# A minibinder against an HD domain protein from Ralstonia solanacearum

We start with a helical minibinder of 86 residues, lying with its second and third helices against an HD domain-containing protein from Ralstonia solanacearum.

The target sequence, possibly one domain of the full protein: MKILDVYKLAASLHSGQTDTLGRPYIEHLSRVFLRVCERDGNYNQQVAALLHDAIEDGKGTAGELLQAGVPAAAVALVMVLTKDQQQSYLEYVVGVKAYPEAVLVKRCDLEDNS

The starting design: QKSEEEKIEEAKRKNRESYKEVDRLIKEAEELGSNELVSDLAFLRRYLEIRLYLNSYISEERSKGLRLVIRALKKQVKEAAKKKSQ

In silico complex, binder last:
């Protein structure tokens, strides 16, 4: 699956969603993706940057992402980045910090939110 | 109708089973010499280790997603094994 196809999927899933300033949500996802690229993030990290809120915001499921052609390793990375409602915040943070790949994407996300 | 404690114990059991499956797949991927598959499976194994270590519960929806990811990687391992045998 090409990155352009992932971008189109992310734009479709978040269609109509806006940030707190009323801008299309895909713009936030695009900036996170670009930050990941600037830090030499790999393909799975680039995909995760675009899709990191899809599951958390209820716009898609892991099964739907797999069916759309997202590689299994990238979906797993999105799942690490998504806080499960049954996780404490500490459990979530420990889970993310255990993965340098997830840490890079999360840091890029937090920098865009600042 | 399952109690909350029964749901938690079932989720932990499924996580232990998933860990064993991923561990078996890693050994198969190593025998095939596929560093990419080993890396992808090792990522999932570590995810499951962290969940088992923290004794944490994951939702049924998240558990279903995890099982689908494992199934997809298992298919890739089996396809790689078939090509190597040809």
């Amino acid at each position: 699956m090409k990155i352009l196809d992932v971008y189109k999927l992310a734009a479709s899933l978040h269609s109509g969603q806006t940030d707190t300033l009323g801008r299309p949500y895909i713009e936030h996802l695009s900036r996170v993706f670009l930050r990941v690229c600037e830090r030499d993030g790999n393909y799975n990290q680039q995909v995760a940057a675009l899709l990191h809120d899809a599951i958390e915001d209820g716009k898609g499921t892991a099964g739907e992402l797999l069916q759309a052609g997202v590689p299994a390793a990238a979906v797993a990375l999105v799942m690490v980045l998504t806080k499960d409602q049954q996780q404490s915040y500490l459990e979530y943070v420990v889970g993310v910090k255990a993965y340098p790949e997830a840490v890079l994407v999360k840091r890029c996300d937090l920098e865009d939110n600042s | 109708q399952k109690s909350e404690e029964e749901k938690i114990e079932e989720a932990k059991r499924k996580n232990r089973e998933s860990y064993k499956e991923v561990d078996r797949l890693i050994k198969e991927a190593e025998e095939l010499g596929s560093n990419e598959l080993v890396s992808d499976l090792a990522f999932l194994r570590r995810y499951l280790e962290i969940r088992l270590y923290l004794n944490s519960y994951i939702s049924e929806e998240r558990s279903k997603g995890l099982r689908l990811v494992i199934r997809a990687l298992k298919k890739q391992v089996k396809e790689a094994a078939k090509k190597k045998s040809q």

On the binder's second helix, Phe43 rests against the target's Ala76, Leu77, Val80 and Tyr99, and Leu54 reaches its Glu91 and Val94. A binder loop passes the target's Asp84 and Gln86, and the third helix lies along the target from Ala72 to Thr82.

All the structures and outcomes we will see are computed, and none has been tested experimentally. Each variant makes one change to the parent sequence, meaning the best design so far.

## Ser59Thr

For the Ser59Thr variant, predicted binding to the target persists about unchanged. Ser59, in the binder's loop, hydrogen bonds to the target's Asp84. Threonine gives up that bonding and leans on the target's Gln86 instead, perhaps an even trade. We keep serine.

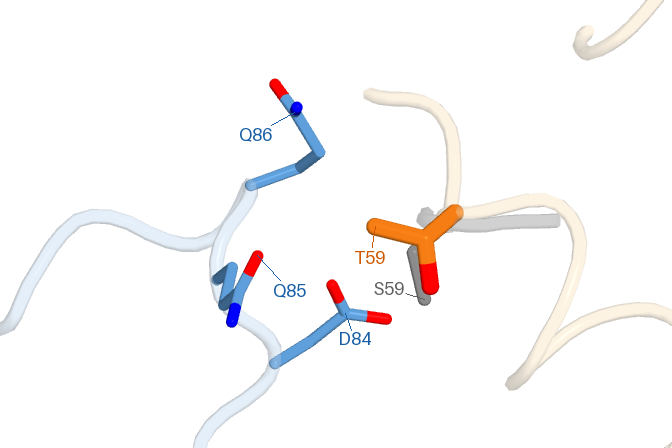
Ser59Thr near the target's Asp84, Gln85 and Gln86, with the old side chain in gray, the new one in orange and target residues in blue. Here and below, any dashes link polar atoms that lie close in one sampled model; the text follows the consensus of the predictions, so the two can differ.

## Leu54Phe

Leu54Phe is expected to make the binder far superior to the parent sequence. Leucine, on the second helix, touches the target's Glu91 and Val94; phenylalanine holds both and also reaches Leu90. The larger ring probably covers this greasy patch more fully.

The neighbors adjust too. The binder's Arg51 gains a salt bridge and its Ser56 a hydrogen bond, both to the target's Glu91, while its Ile50 leaves the target's Ala98. We carry Phe54 forward.

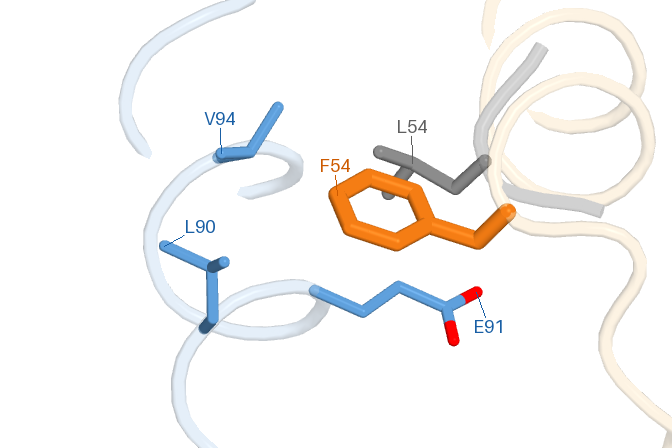
Leu54Phe beside the target's Leu90, Glu91 and Val94.

## Tyr57Pro

When Tyr57Pro is introduced into the parent sequence, modelled binding improves. Both residues sit against the target's Gln86, so that contact hardly explains it. Proline restricts the backbone and may steady the binder's loop. Nearby, the binder's Arg51 now lies against the target's Asp84, although its Glu61 also comes close to that like charge. Pro57 joins Phe54 in the parent sequence.

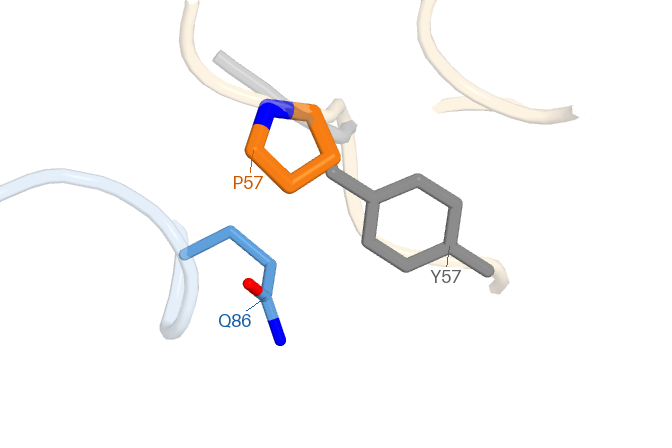
Tyr57Pro beside the target's Gln86.

## Arg46Lys

With Arg46Lys, computed binding stays about where it was. In the parent sequence, this second-helix arginine hydrogen bonds to the backbone of the target's Ala98 and rests on Tyr99. Lysine does both and also presses against Ala98, so either long, positive side chain seems to serve. Arginine stays.

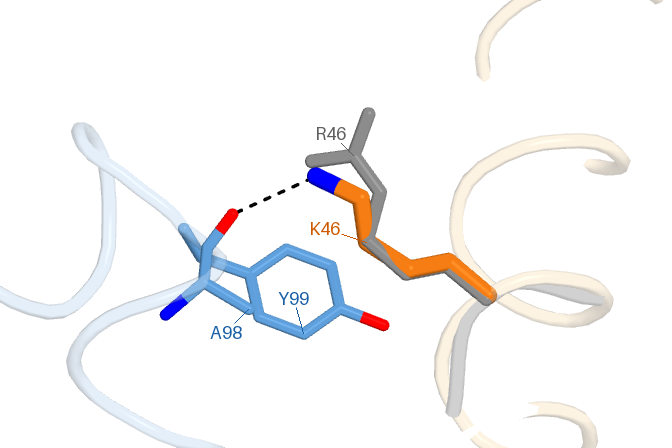
Arg46Lys with the target's Ala98 and Tyr99.

## Glu5Ala

Glu5Ala presumably leaves the binder on par with the parent sequence. The position is on the binder's first helix, where neither residue makes lasting contact with the target. We keep glutamate.

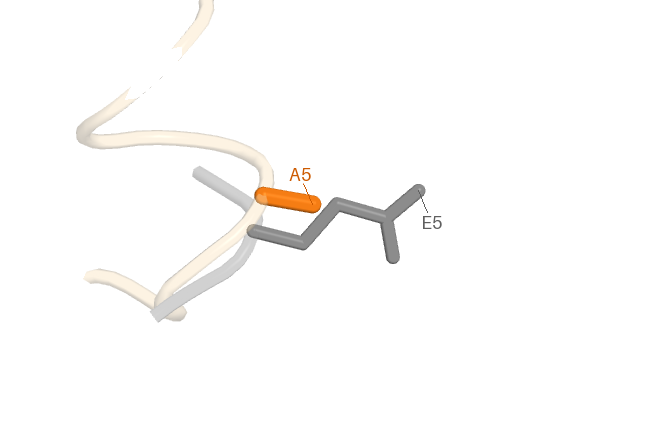
Glu5Ala, with no target residue close enough to be drawn.

## Arg51Gln

When we introduce Arg51Gln, predicted binding is greatly weakened. From the second helix, arginine forms salt bridges with the target's Asp84 and Glu91 and lies against Gln87. Glutamine, shorter and neutral, only grazes Gln87, and the binder's Arg62 also loses its packing on the target's Thr82. This acidic stretch of the target apparently needs a positive partner, and we retain arginine.

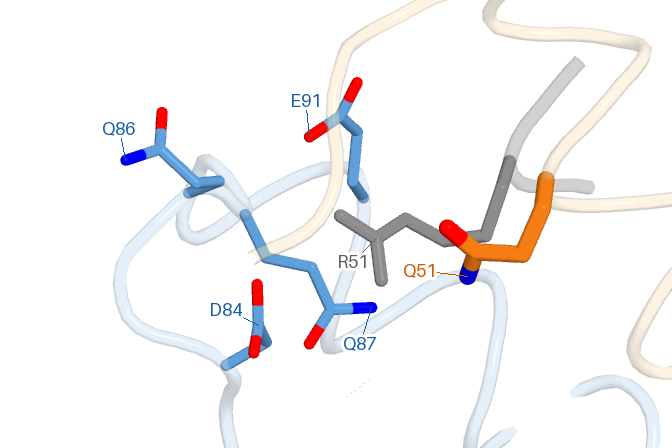
Arg51Gln among the target's Asp84, Gln86, Gln87 and Glu91.

## Leu44Lys

For the Leu44Lys variant, binding probably deteriorates sharply. Leucine, on the second helix, only brushes the target's Ala76, and lysine actually touches it more. But on the third helix, the binder's Leu66 loses the target's Met79, and its Val69 loses Ala72. A charge beside this nonpolar surface may be costly to bury, or may disturb how the binder's helices sit together. Leucine remains.

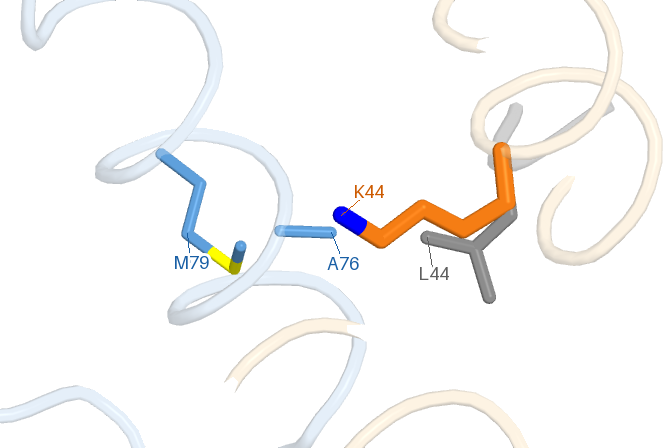
Leu44Lys near the target's Ala76 and Met79.

## Ile50Ser

Ile50Ser is predicted to make the binder inferior to the parent sequence. This second-helix isoleucine lies over the target's Gly95, where the absence of a side chain leaves room for a bulky partner. Serine scarcely reaches Gly95 or Glu91, and being small and polar, it likely leaves that space poorly filled. We stay with isoleucine.

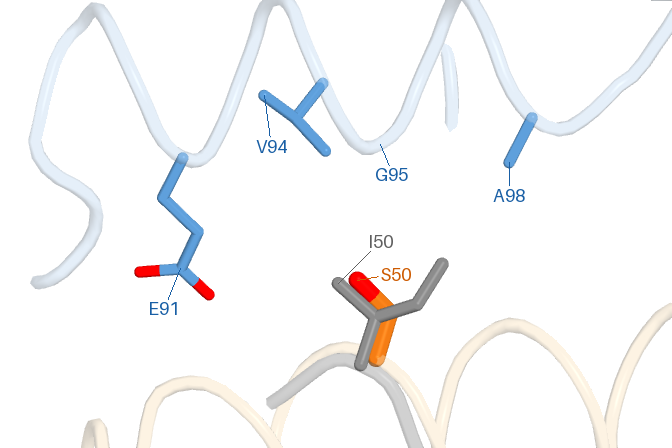
Ile50Ser facing the target's Glu91, Val94, Gly95 and Ala98.

## Leu68Phe

When Leu68Phe enters the third helix, modelled binding is essentially unchanged. Leucine skims the target's Gly63 and Leu66. Phenylalanine settles onto Gly63, but the binder's Val69 loses the target's Ala72, which may cancel any benefit. The change is not carried forward.

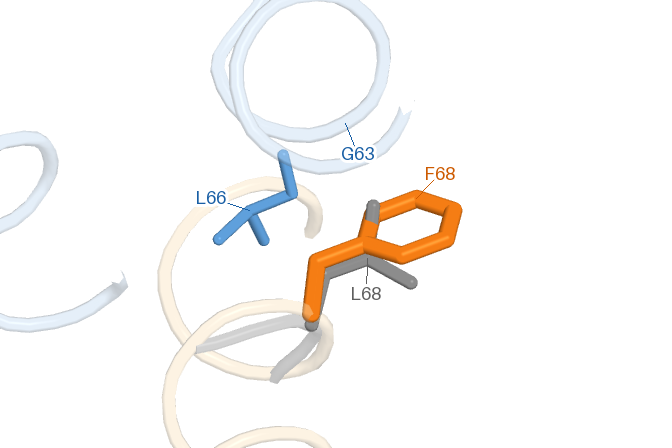
Leu68Phe near the target's Gly63 and Leu66.

## Leu73Phe

For Leu73Phe, binding probably holds at about the same level. Further along the third helix, leucine meets the target's Ala72, and phenylalanine covers Ala73 as well. Again the binder's Val69 comes away from Ala72, so the ring seems mainly to redistribute contact. We keep leucine.

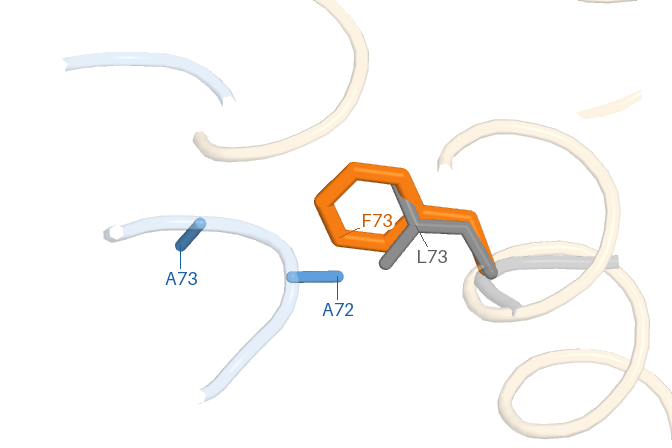
Leu73Phe against the target's Ala72 and Ala73.

## Ile58Val

Ile58Val presumably puts the binder level with the parent sequence. In the binder's loop, both residues make only glancing contact with the target's Asp84 and Gln86. Valine is a little smaller but still branched and nonpolar, which appears sufficient. Isoleucine stays.

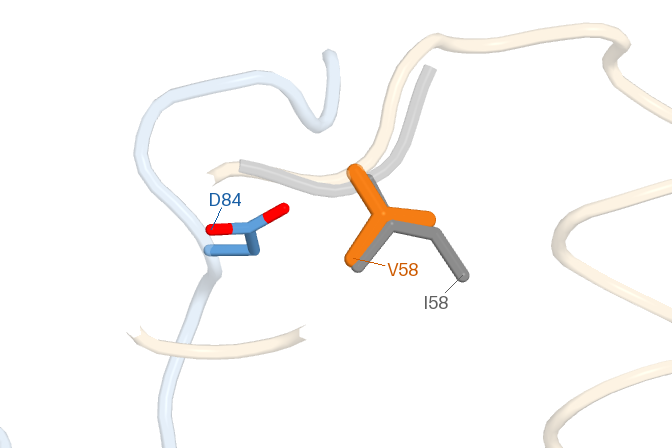
Ile58Val near the target's Asp84.

## Arg62Asp

When Arg62Asp is introduced, computed binding falls steeply. From the third helix, arginine hydrogen bonds to the backbone of the target's Met79 and Thr82, and lies against both of them and Asp84. Aspartate loses those bonds and sets a negative charge beside Asp84, while the binder's Leu66 slips off Met79. Lost bonding and repulsion plausibly both contribute, and we keep arginine.

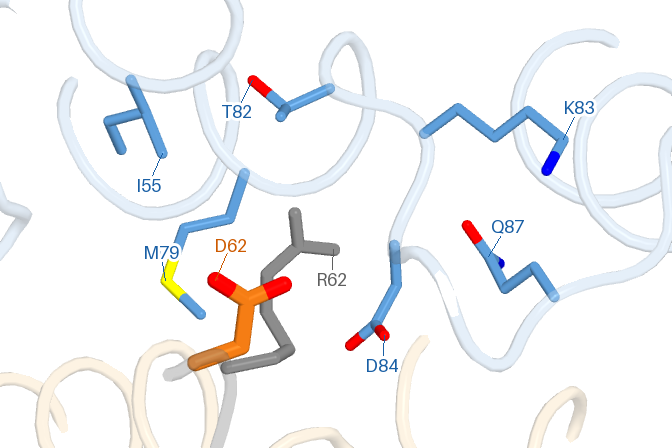
Arg62Asp among the target's Ile55, Met79, Thr82, Lys83, Asp84 and Gln87.

## Ile58Asn

For the Ile58Asn variant, binding is expected to deteriorate. Asparagine grazes the target's Asp84 and Gln86 just as isoleucine does, so its own contacts tell us little. Elsewhere, the binder's Arg51 stops packing on the target's Asp84, and its Arg62 on Thr82. Since valine is tolerated, a branched nonpolar residue here may help hold the loop and these arginines in place. We retain isoleucine.

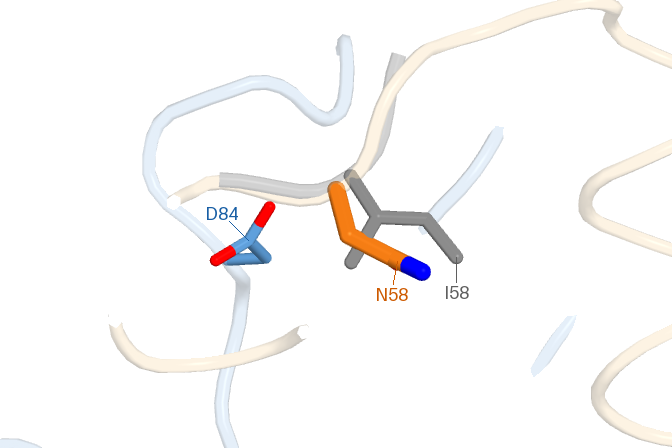
Ile58Asn near the target's Asp84.

## Asp40Gln

Asp40Gln leaves the binder roughly equal to the parent sequence in predicted binding. Either residue rests on the target's Ala73 from the second helix, suggesting that this contact does not depend on charge. Aspartate remains.

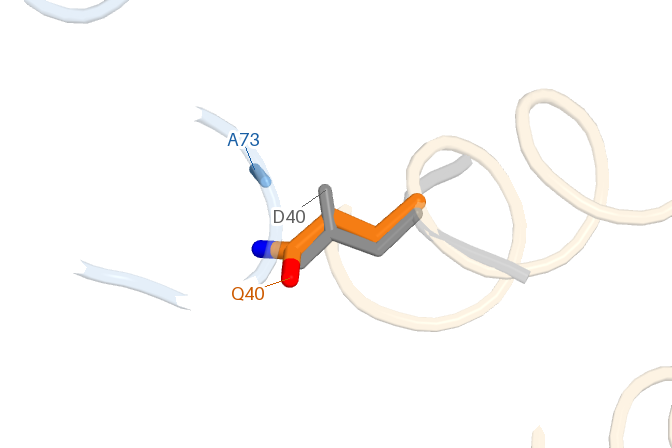
Asp40Gln beside the target's Ala73.

## Arg62Lys

When we introduce Arg62Lys, modelled binding is weakened, though less than with aspartate. Lysine preserves the charge and the hydrogen bonds to the backbone of the target's Met79 and Thr82. However, it no longer packs against Thr82, and the binder's Leu66 again loses Met79. Arginine's broad, flat tip probably fits this site better, so we keep it.

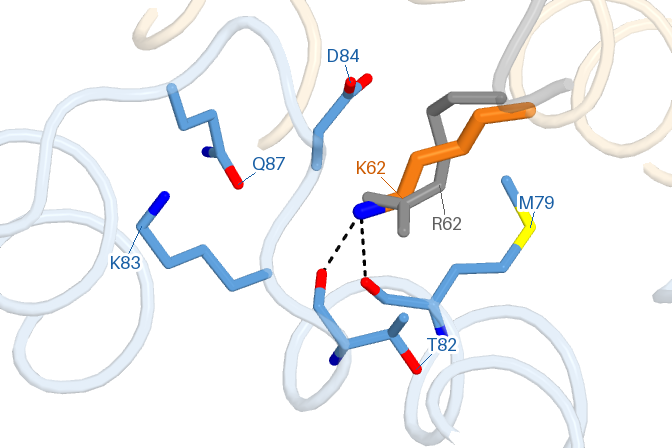
Arg62Lys among the target's Met79, Thr82, Lys83, Asp84 and Gln87.

## Arg51Lys

For the Arg51Lys variant, binding probably persists much as before. Lysine keeps the salt bridge to the target's Glu91 but gives up Asp84 and Gln87, and the binder's Ile50 loses the target's Gly95. The binder's Glu61 also moves away from Asp84, but it does so with glutamine at 51 too. Comparing the two suggests that a positive charge reaching Glu91 is what matters most. Arginine stays.

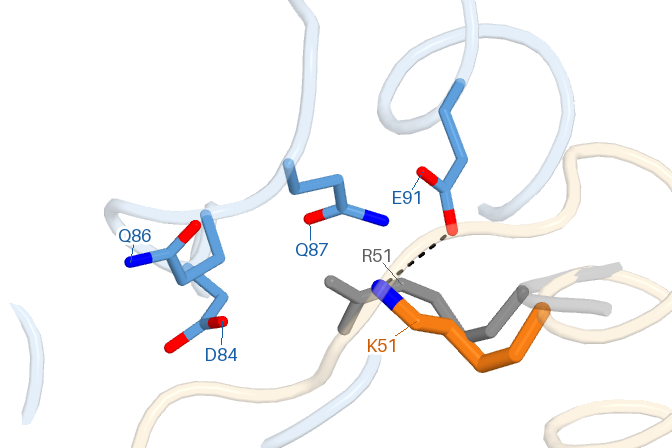
Arg51Lys among the target's Asp84, Gln86, Gln87 and Glu91.

## What this target wants from a binder

The best design carries Leu54Phe and Tyr57Pro. It is predicted to bind far better than the starting design, with a confidently modelled interface.

Its sequence: QKSEEEKIEEAKRKNRESYKEVDRLIKEAEELGSNELVSDLAFLRRYLEIRLYFNSPISEERSKGLRLVIRALKKQVKEAAKKKSQ

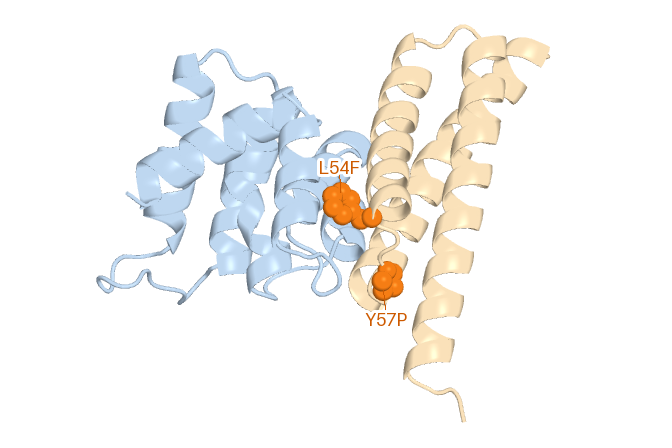
The final complex, with the target in pale blue, the binder in pale orange and the side chains that differ from the start as orange spheres.

The predictions favor a nonpolar face on the binder's second helix: phenylalanine at 54 over the target's Leu90 and Val94, a bulky residue at 50 over its Gly95, and leucine at 44 near its Ala76. The binder's Phe43 and Tyr47 contact the target's Val80 and Tyr99, though neither is varied here.

Around the target's Asp84 and Glu91, they favor positive charge. Arginine or lysine serves at binder position 51, while position 62 prefers arginine, bonded to the backbone of the target's Met79 and Thr82. In the binder's loop between them, they favor proline at 57 and a branched nonpolar residue at 58.

They argue against lysine at binder position 44, serine at 50, asparagine at 58, losing the charge at 51 and, strongly, an acid at 62. Larger rings at 68 or 73 bring no clear predicted gain, so added bulk seems to pay only where the target has a patch to receive it.